# Side-chain changes in a minibinder against 3-hydroxyacyl-[acyl-carrier-protein] dehydratase

The target was 3-hydroxyacyl-[acyl-carrier-protein] dehydratase from Actinomycetota.

Target sequence: MPDALPAPIHLLPHRHPFLFVDELIELTPGERVRGIWHLTGDEWFFPGHFPGEPVVPGVLQIEALAQTGACAVLAEEKFAGRIPFLTGVSGAKFRRPVIPGDTLHMEVTFGRLSARGGKGHGIATVDGETTCDVELMVVLGPAPS

Starting binder: SEIEKQLDKFQAIYDKVKNNEIPFLTPEQKKYLLEFLKLFVDPKEIEEDGGLFDADDLKIVVGFILSMIEARKIKNQQ

Computed backbone of the complex, before any changes:
């Protein structure tokens, strides 16, 4: 989907080595987004998590979902440039490990957003199997000057 | 109500920042914090939120903003 949707780096302030969404495949500003993260096995966290048993840390699936969800929020023109603080994570369930070679599909939906931010529901899958299910609370700080 | 209690806390923080009662803040930090706090004290912003952030959510945000102020105190101390 080259040129059809903005690249995450055009919506997000996040950059390597703390950027965990490679591309967007669906975007409805302020409402919902789908993104992709390709796990090659070369990622910086695998040597330590765990030596000899590489698995994506569950907390990084949450972060990837948060970054993906922030794309939907910041794609809304009135929220562009704001700082999306992740202020709450609840109900996180990790149902399948994510390992080298997996492609993580992420979907985040928001019910309603205000100028303060809102709450999103994140679901990550690999090969159609849920790997992470979580509720996220985002507070939008002012754009930096 | 619990929401009103949290909003009163935002107002108290806003008033302190606005009235220069937190002397270690730089003018830029002060401007940023006032703009942030306005989302929680301005009647227009409160009405537009329409209760999306409940009392527990607001309590979390109060703590978050207070921690931001404290972090700036530590960073700005000579």
């Amino acid at each position: 989907m080259p040129d059809a949707l903005p690249a995450p780096i055009h919506l997000l302030p996040h950059r390597h080595p703390f950027l965990f969404v490679d591309e967007l495949i669906e975007l409805t500003p302020g409402e919902r987004v789908r993104g992709i993260w390709h796990l090659t096995g070369d990622e910086w966290f695998f040597p330590g998590h765990f030596p000899g048993e590489p698995v994506v840390p569950g907390v990084l699936q949450i972060e990837a979902l948060a970054q993906t969800g922030a794309c939907a929020v910041l794609a809304e023109e009135k929220f562009a440039g704001r700082i999306p603080f992740l202020t709450g994570v609840s109900g996180a369930k990790f149902r399948r490990p994510v390992i080298p070679g997996d492609t993580l599909h992420m979907e985040v939906t928001f019910g309603r957003l205000s100028a303060r931010g809102g709450k999103g529901h994140g679901i990550a899958t690999v090969d159609g199997e849920t790997t992470c299910d979580v509720e996220l609370m985002v507070v939008l700080g002012p754009a930096p000057s | 109500s619990e929401i009103e209690k949290q909003l009163d806390k935002f107002q108290a923080i806003y008033d302190k920042v606005k009235n220069n009662e937190i002397p270690f803040l730089t003018p830029e930090q002060k401007k940023y914090l006032l703009e942030f706090l306005k989302l929680f004290v301005d009647p227009k912003e409160i009405e537009e939120d329409g209760g999306l952030f409940d009392a527990d959510d607001l309590k979390i945000v109060v703590g978050f903003i207070l921690s931001m102020i404290e972090a700036r105190k530590i960073k700005n101390q000579q």

All structures and binding outcomes described here were computed, not measured.

## 1. E35Q + F36G + F40H + L58M

Applying E35Q + F36G + F40H + L58M to the binder sharply lowered predicted binding, and no reliable complex emerged. In the starting binder's helix 2, F36 had lain against target F85, V139, G141 and P142, E35 against P142, and F40 against R116. L58 had only grazed the target. Glycine removes a ring and destabilizes helices, making F36G a plausible but unisolated cause.

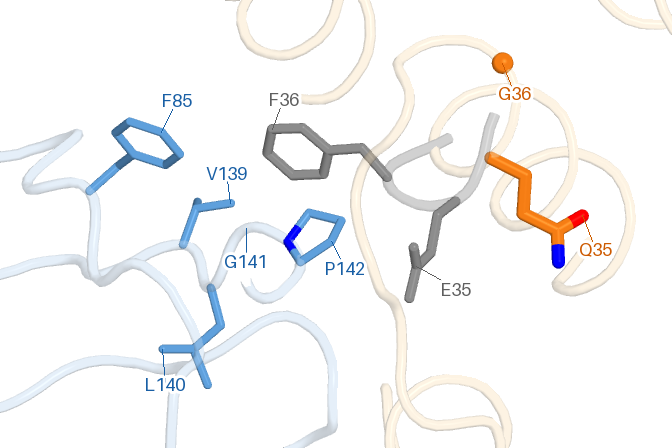
F36G + E35Q laid onto the earlier pose near target F85, V139 and P142, with old side chains gray, new ones orange and target residues blue. The close-ups each come from a single predicted structure, whose polar contacts are dashed; the text counts only contacts that most of the models share.

## 2. E28A + E35S + L52K + D57N

The predicted effect of E28A + E35S + L52K + D57N was strongly detrimental, leaving the pose uncertain. Binder L52, in a loop, had rested on target R112, L113 and S114, while D57, in helix 4, had formed a salt bridge with target K119. Adding a positive charge and removing negative ones probably suited this basic surface poorly.

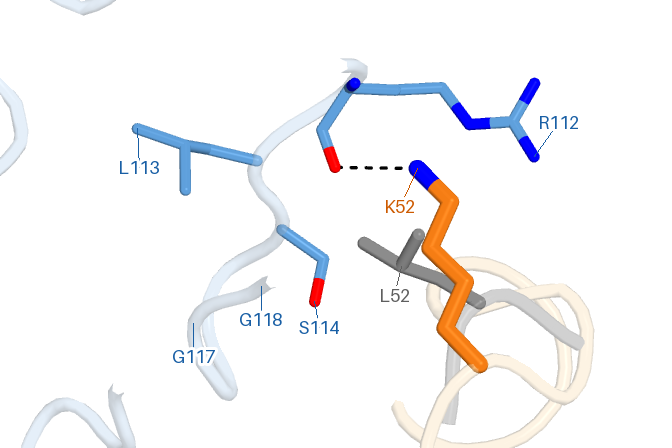
L52K beside target R112, L113 and S114.

## 3. F53Q + F64L

Under F53Q + F64L, predicted affinity went down. The binder's loop residue F53 had covered target R116, G117, G118 and V139, whereas glutamine merely brushed R112. L64, in helix 4, kept target F85 but lost T87. Binder L52 moved onto the vacated stretch, and D49 lost its hydrogen bonds to target R112 and S114, suggesting that the ring had helped organize the loop.

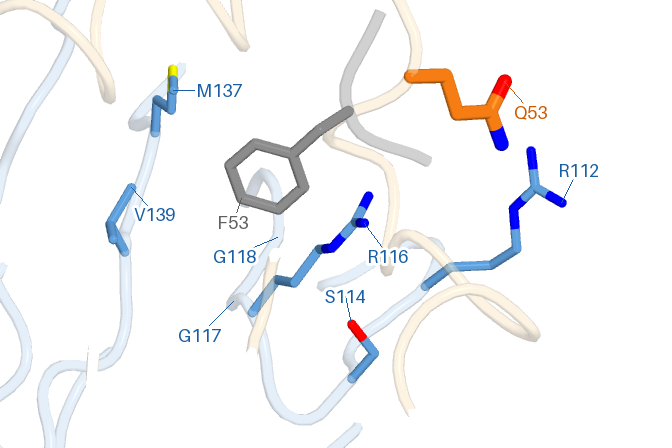
F53Q near target R116, G117, G118 and V139.

## 4. Y32W + I46D

Applying Y32W + I46D raised predicted binding, and this variant became the running best. In helix 2, Y32 had touched target I83 and P142. Tryptophan reached F85, G141 and P142 and hydrogen-bonded to the P142 backbone. In helix 3, aspartate turned a glancing contact with target R116 into a salt bridge. Either the larger ring or the complementary charge could have produced the gain.

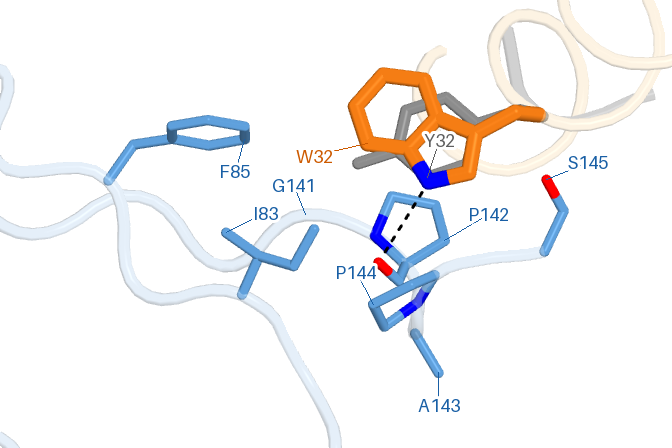
Y32W among target I83, F85, G141 and P142.

## 5. F53Y + D57S

The effect of F53Y + D57S on predicted binding was detrimental. Tyrosine gave up the phenylalanine's seat on target G117, G118, M137 and V139 and scarcely reached R116, perhaps because its hydroxyl was hard to bury. Serine reduced the salt bridge with target K119 to a hydrogen bond, and binder D46 lost its pairing with target R116.

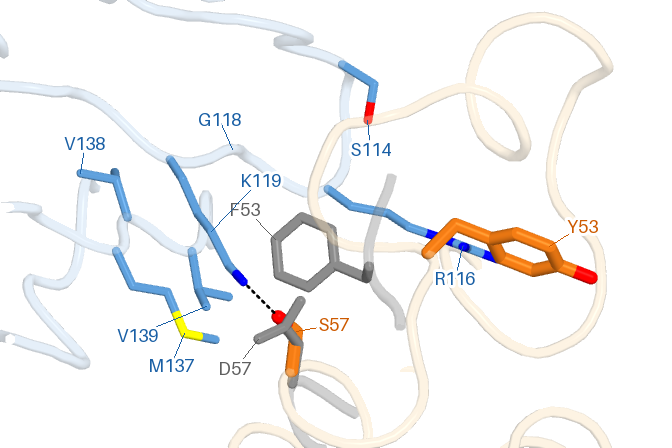
F53Y + D57S near target R116, K119, M137 and V139.

## 6. E35L + D46E + D49L + L52F

Under E35L + D46E + D49L + L52F, predicted affinity fell steeply, with no dependable binding mode. Binder D49, in helix 3, had hydrogen-bonded to target S114 and joined D46 in pairing with R116. Leucine can do neither through its side chain, although the longer acid at 46 or the bulkier residue at 52 may also have interfered.

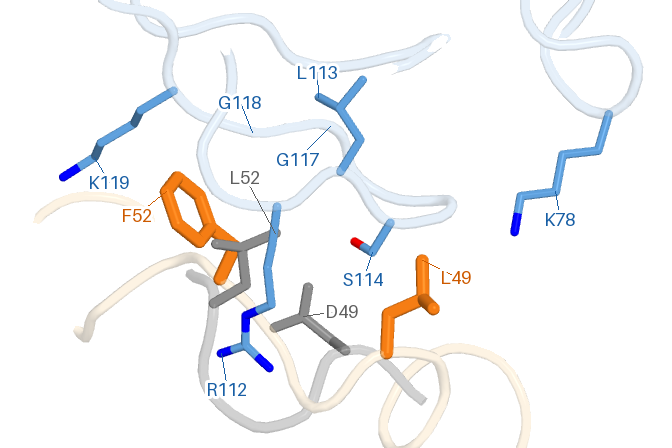
L52F + D49L beside target R112, L113 and S114.

## 7. F36H + L52E

Applying F36H + L52E greatly weakened predicted binding, and the binder could not be placed reliably. Histidine put a smaller, polar ring where F36 had met the largely nonpolar patch around target F85 and V139. Glutamate introduced charge where L52 had touched target R112, L113 and G118. This variant alone could not separate the two effects.

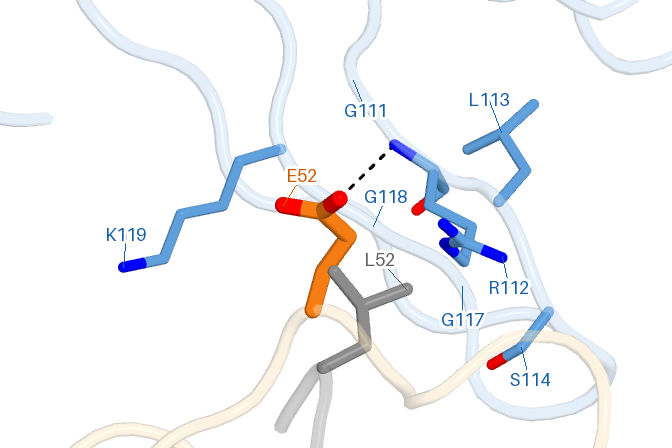
L52E near target R112, L113 and G118.

## 8. G50A + L52D

The predicted effect of G50A + L52D was unfavorable. Binder G50 had made a backbone hydrogen bond to target R112, which alanine lost, possibly because the loop needed glycine's flexibility. D52 bonded to the R112 backbone but left L113 and G118. Binder D49 gained a salt bridge with target R112 while losing its hydrogen bonds, and D46 lost its bridge to R116.

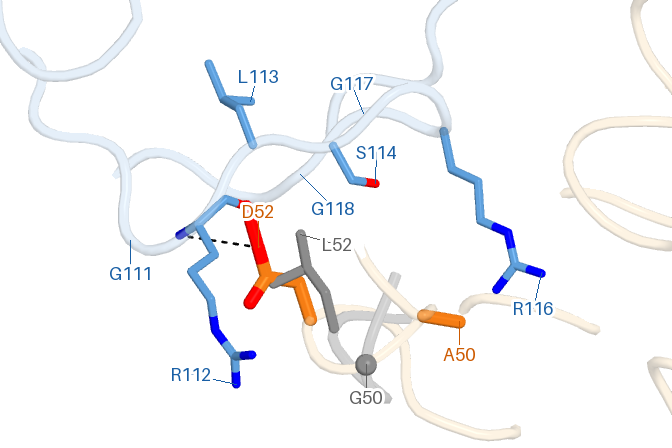
L52D + G50A near target R112, S114 and R116.

## 9. L39F + L52E

Under L39F + L52E, predicted affinity held about steady, and the running best was unchanged. F39, in helix 2, preserved the contact with target A115 and the backbone bond to R116, and also reached R82. E52 hydrogen-bonded to target S114 and paired with R116, apparently compensating for bonds lost by binder D49 and D46. Tolerance of L52E here pointed toward F36H as the liability in variant 7.

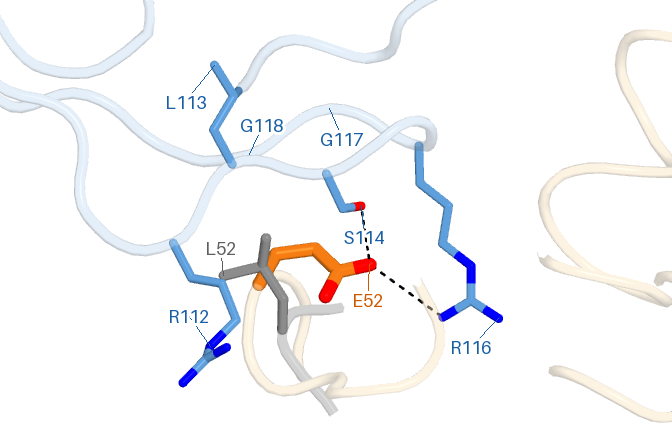
L52E beside target R112, S114 and R116.

## 10. L7I + L39S + D54A + F64M

Applying L7I + L39S + D54A + F64M drove predicted binding far down and left the complex unresolved. Binder L7 and D54 had been peripheral, but L39 had covered target A115, and F64 had covered F85 and T87. Serine offers little nonpolar surface, so L39S may have mattered, though it was not tested alone.

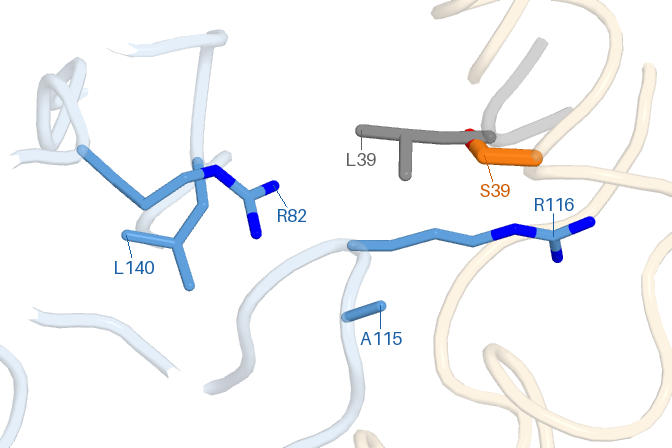
L39S laid onto the earlier pose near target R82, A115 and R116.

## 11. W32Y + F36N

The effect of W32Y + F36N on predicted binding was severely detrimental, with no trustworthy pose. Both binder rings had shared target F85, G141 and P142. Since tyrosine at 32 had supported a complex in the starting design, the small, polar asparagine at 36 was the likelier cause.

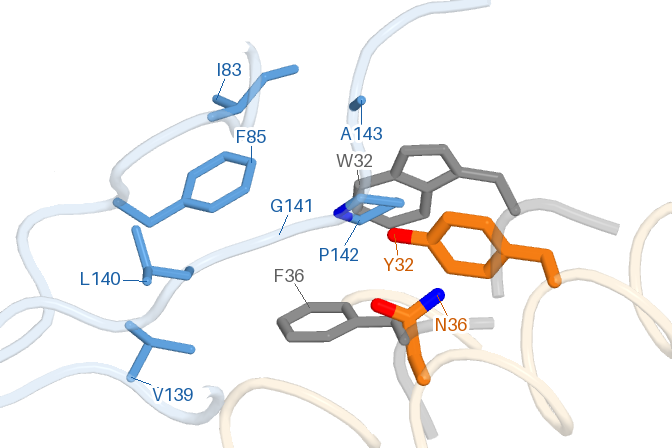
W32Y + F36N near target F85, V139, G141 and P142.

## 12. L52F + D54E + L58I + F64Y

Under L52F + D54E + L58I + F64Y, predicted affinity dropped markedly, and no convincing arrangement was found. Binder D54 and L58 had hardly met the target. Phenylalanine may have crowded target R112 and L113, or tyrosine may have brought an unpartnered hydroxyl toward F85, but the contacts did not settle the matter.

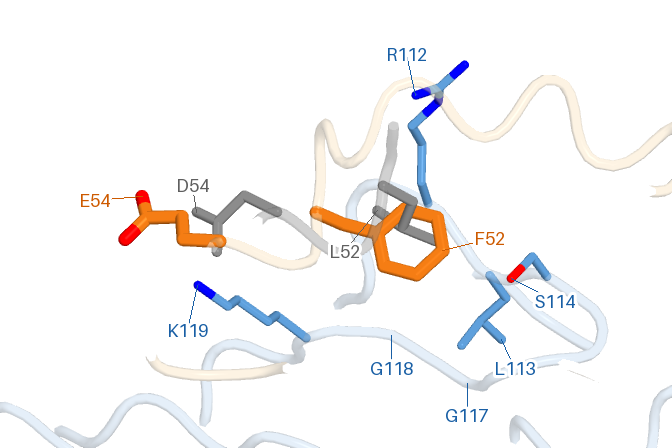
L52F + D54E near target R112, L113 and K119.

## 13. L39V + G63Y

Applying L39V + G63Y cut predicted binding heavily, leaving the binder's placement doubtful. Valine is shorter and less helix-friendly than the leucine that had adjoined target A115 and R116. Binder G63 had no persistent target contact, so a bulky tyrosine there could instead have disturbed the fold around helix 4.

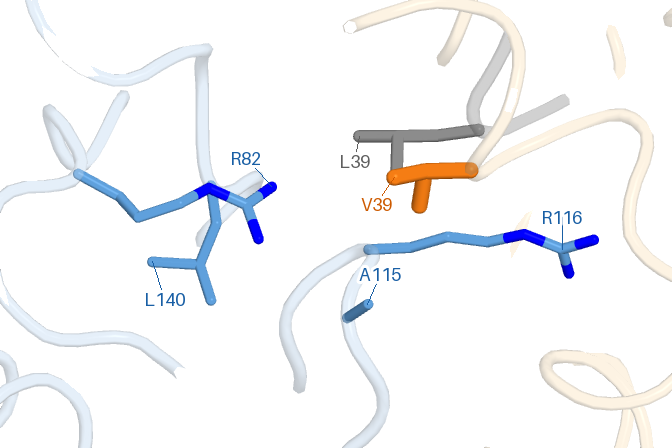
L39V near target R82, A115 and R116.

## 14. F40D + L58Y + I60L + F64V

The predicted effect of F40D + L58Y + I60L + F64V was strongly unfavorable, and the pose was ill defined. Binder F40 had lain along target R116, I60 against M137, and F64 against F85 and T87. Removing both rings probably cost nonpolar coverage, and placing an acid near the arginine did not rescue the combination.

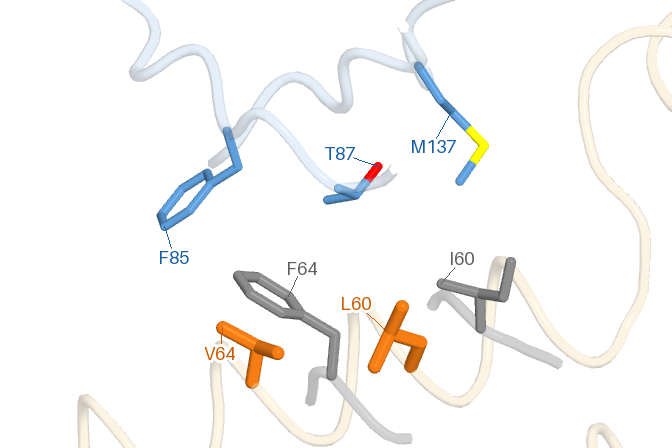
F64V + I60L near target F85, T87 and M137.

## 15. I60T + F64L

Under I60T + F64L, predicted affinity went up, giving a new running best. T60 retained the contact with target M137. L64 kept target F85 while releasing T87, and binder M68 also settled against F85. Smaller side chains may have let helix 4 sit better on the target's strands. The result also implicated F53Q, rather than F64L, in the decline of variant 3.

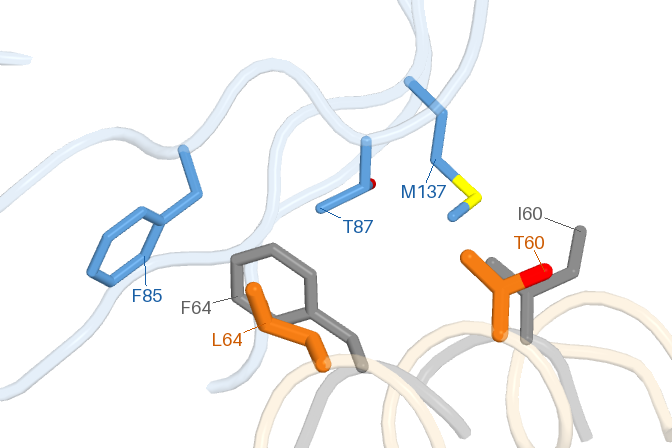
F64L + I60T against target F85, T87 and M137.

## 16. E28A + F40W + E45Q + M68Q

Applying E28A + F40W + E45Q + M68Q increased predicted binding, and all four mutations were carried forward. W40 kept target R116 and extended to V139, Q45 drew closer to R116, and Q68 stayed on F85. A28 gave up a marginal contact with target S145. Binder D42 and E48 gained backbone hydrogen bonds to target R116 and R112, respectively, while G50 lost its bond to R112. Fuller enclosure of R116 may explain the gain, but no mutation was isolated.

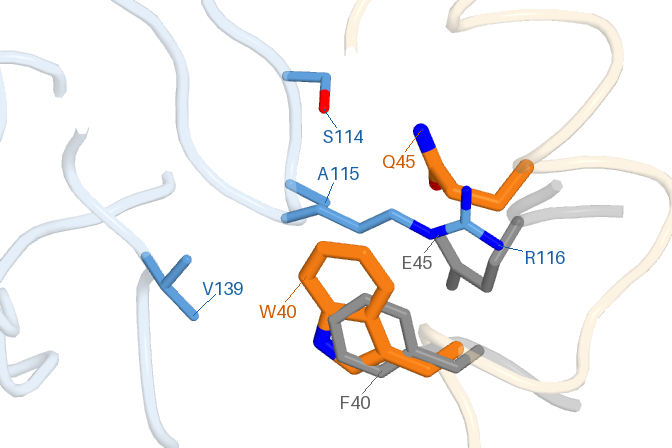
F40W + E45Q around target R116 and V139.

## 17. L39V + V41Q + D42Q + D57L

The effect of L39V + V41Q + D42Q + D57L on predicted binding was highly detrimental, and no credible complex formed. Binder L39 and D42 had made backbone hydrogen bonds to target R116, which V41 had only skimmed. The mutations may have shifted that segment, while D57L removed the charge partner of target K119.

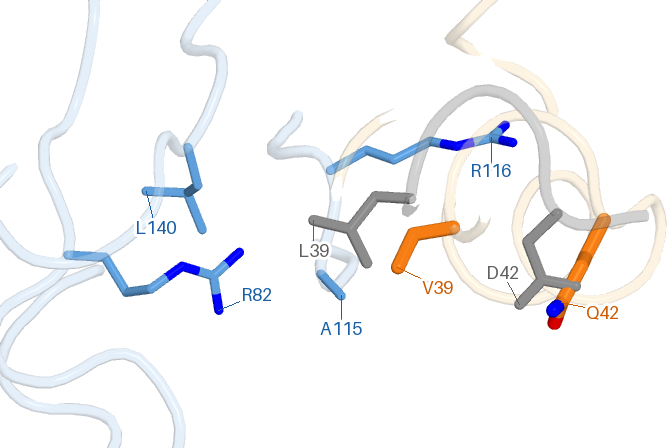
L39V + D42Q laid onto the earlier pose near target R82, A115 and R116.

## What the target favors

Variant 16 was the overall best, with a confidently modelled interface and far better predicted binding than the start. It carried E28A + Y32W + F40W + E45Q + I46D + I60T + F64L + M68Q.

Final binder: SEIEKQLDKFQAIYDKVKNNEIPFLTPAQKKWLLEFLKLWVDPKQDEEDGGLFDADDLKTVVGLILSQIEARKIKNQQ

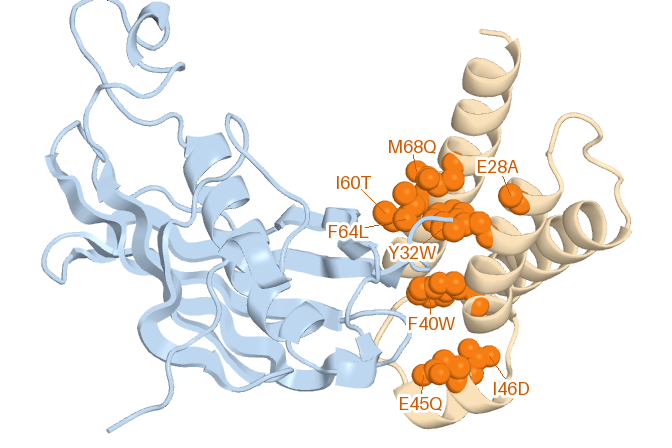
The final complex, with the target pale blue, the binder pale orange and side chains that differ from the start as orange spheres.

The predictions favored large nonpolar side chains over target F85, V139 and P142, supplied by binder W32 and F36. Leucine or phenylalanine served at binder position 39 beside target A115, with W40 and F53 against target R116. In helix 4, the moderately sized T60, V61 and L64 covered target T87, M137, V139 and F85.

The target's basic residues were best served by acids, with binder D46 and D49 pairing with R116 and D57 with K119. Glutamate at 52 appeared able to take over part of that role.

Although mutations were always tested in combination, the predictions argued against small or polar residues at binder position 36, polar replacements for F53, shortening L39, and removing the charge at 49 or 57.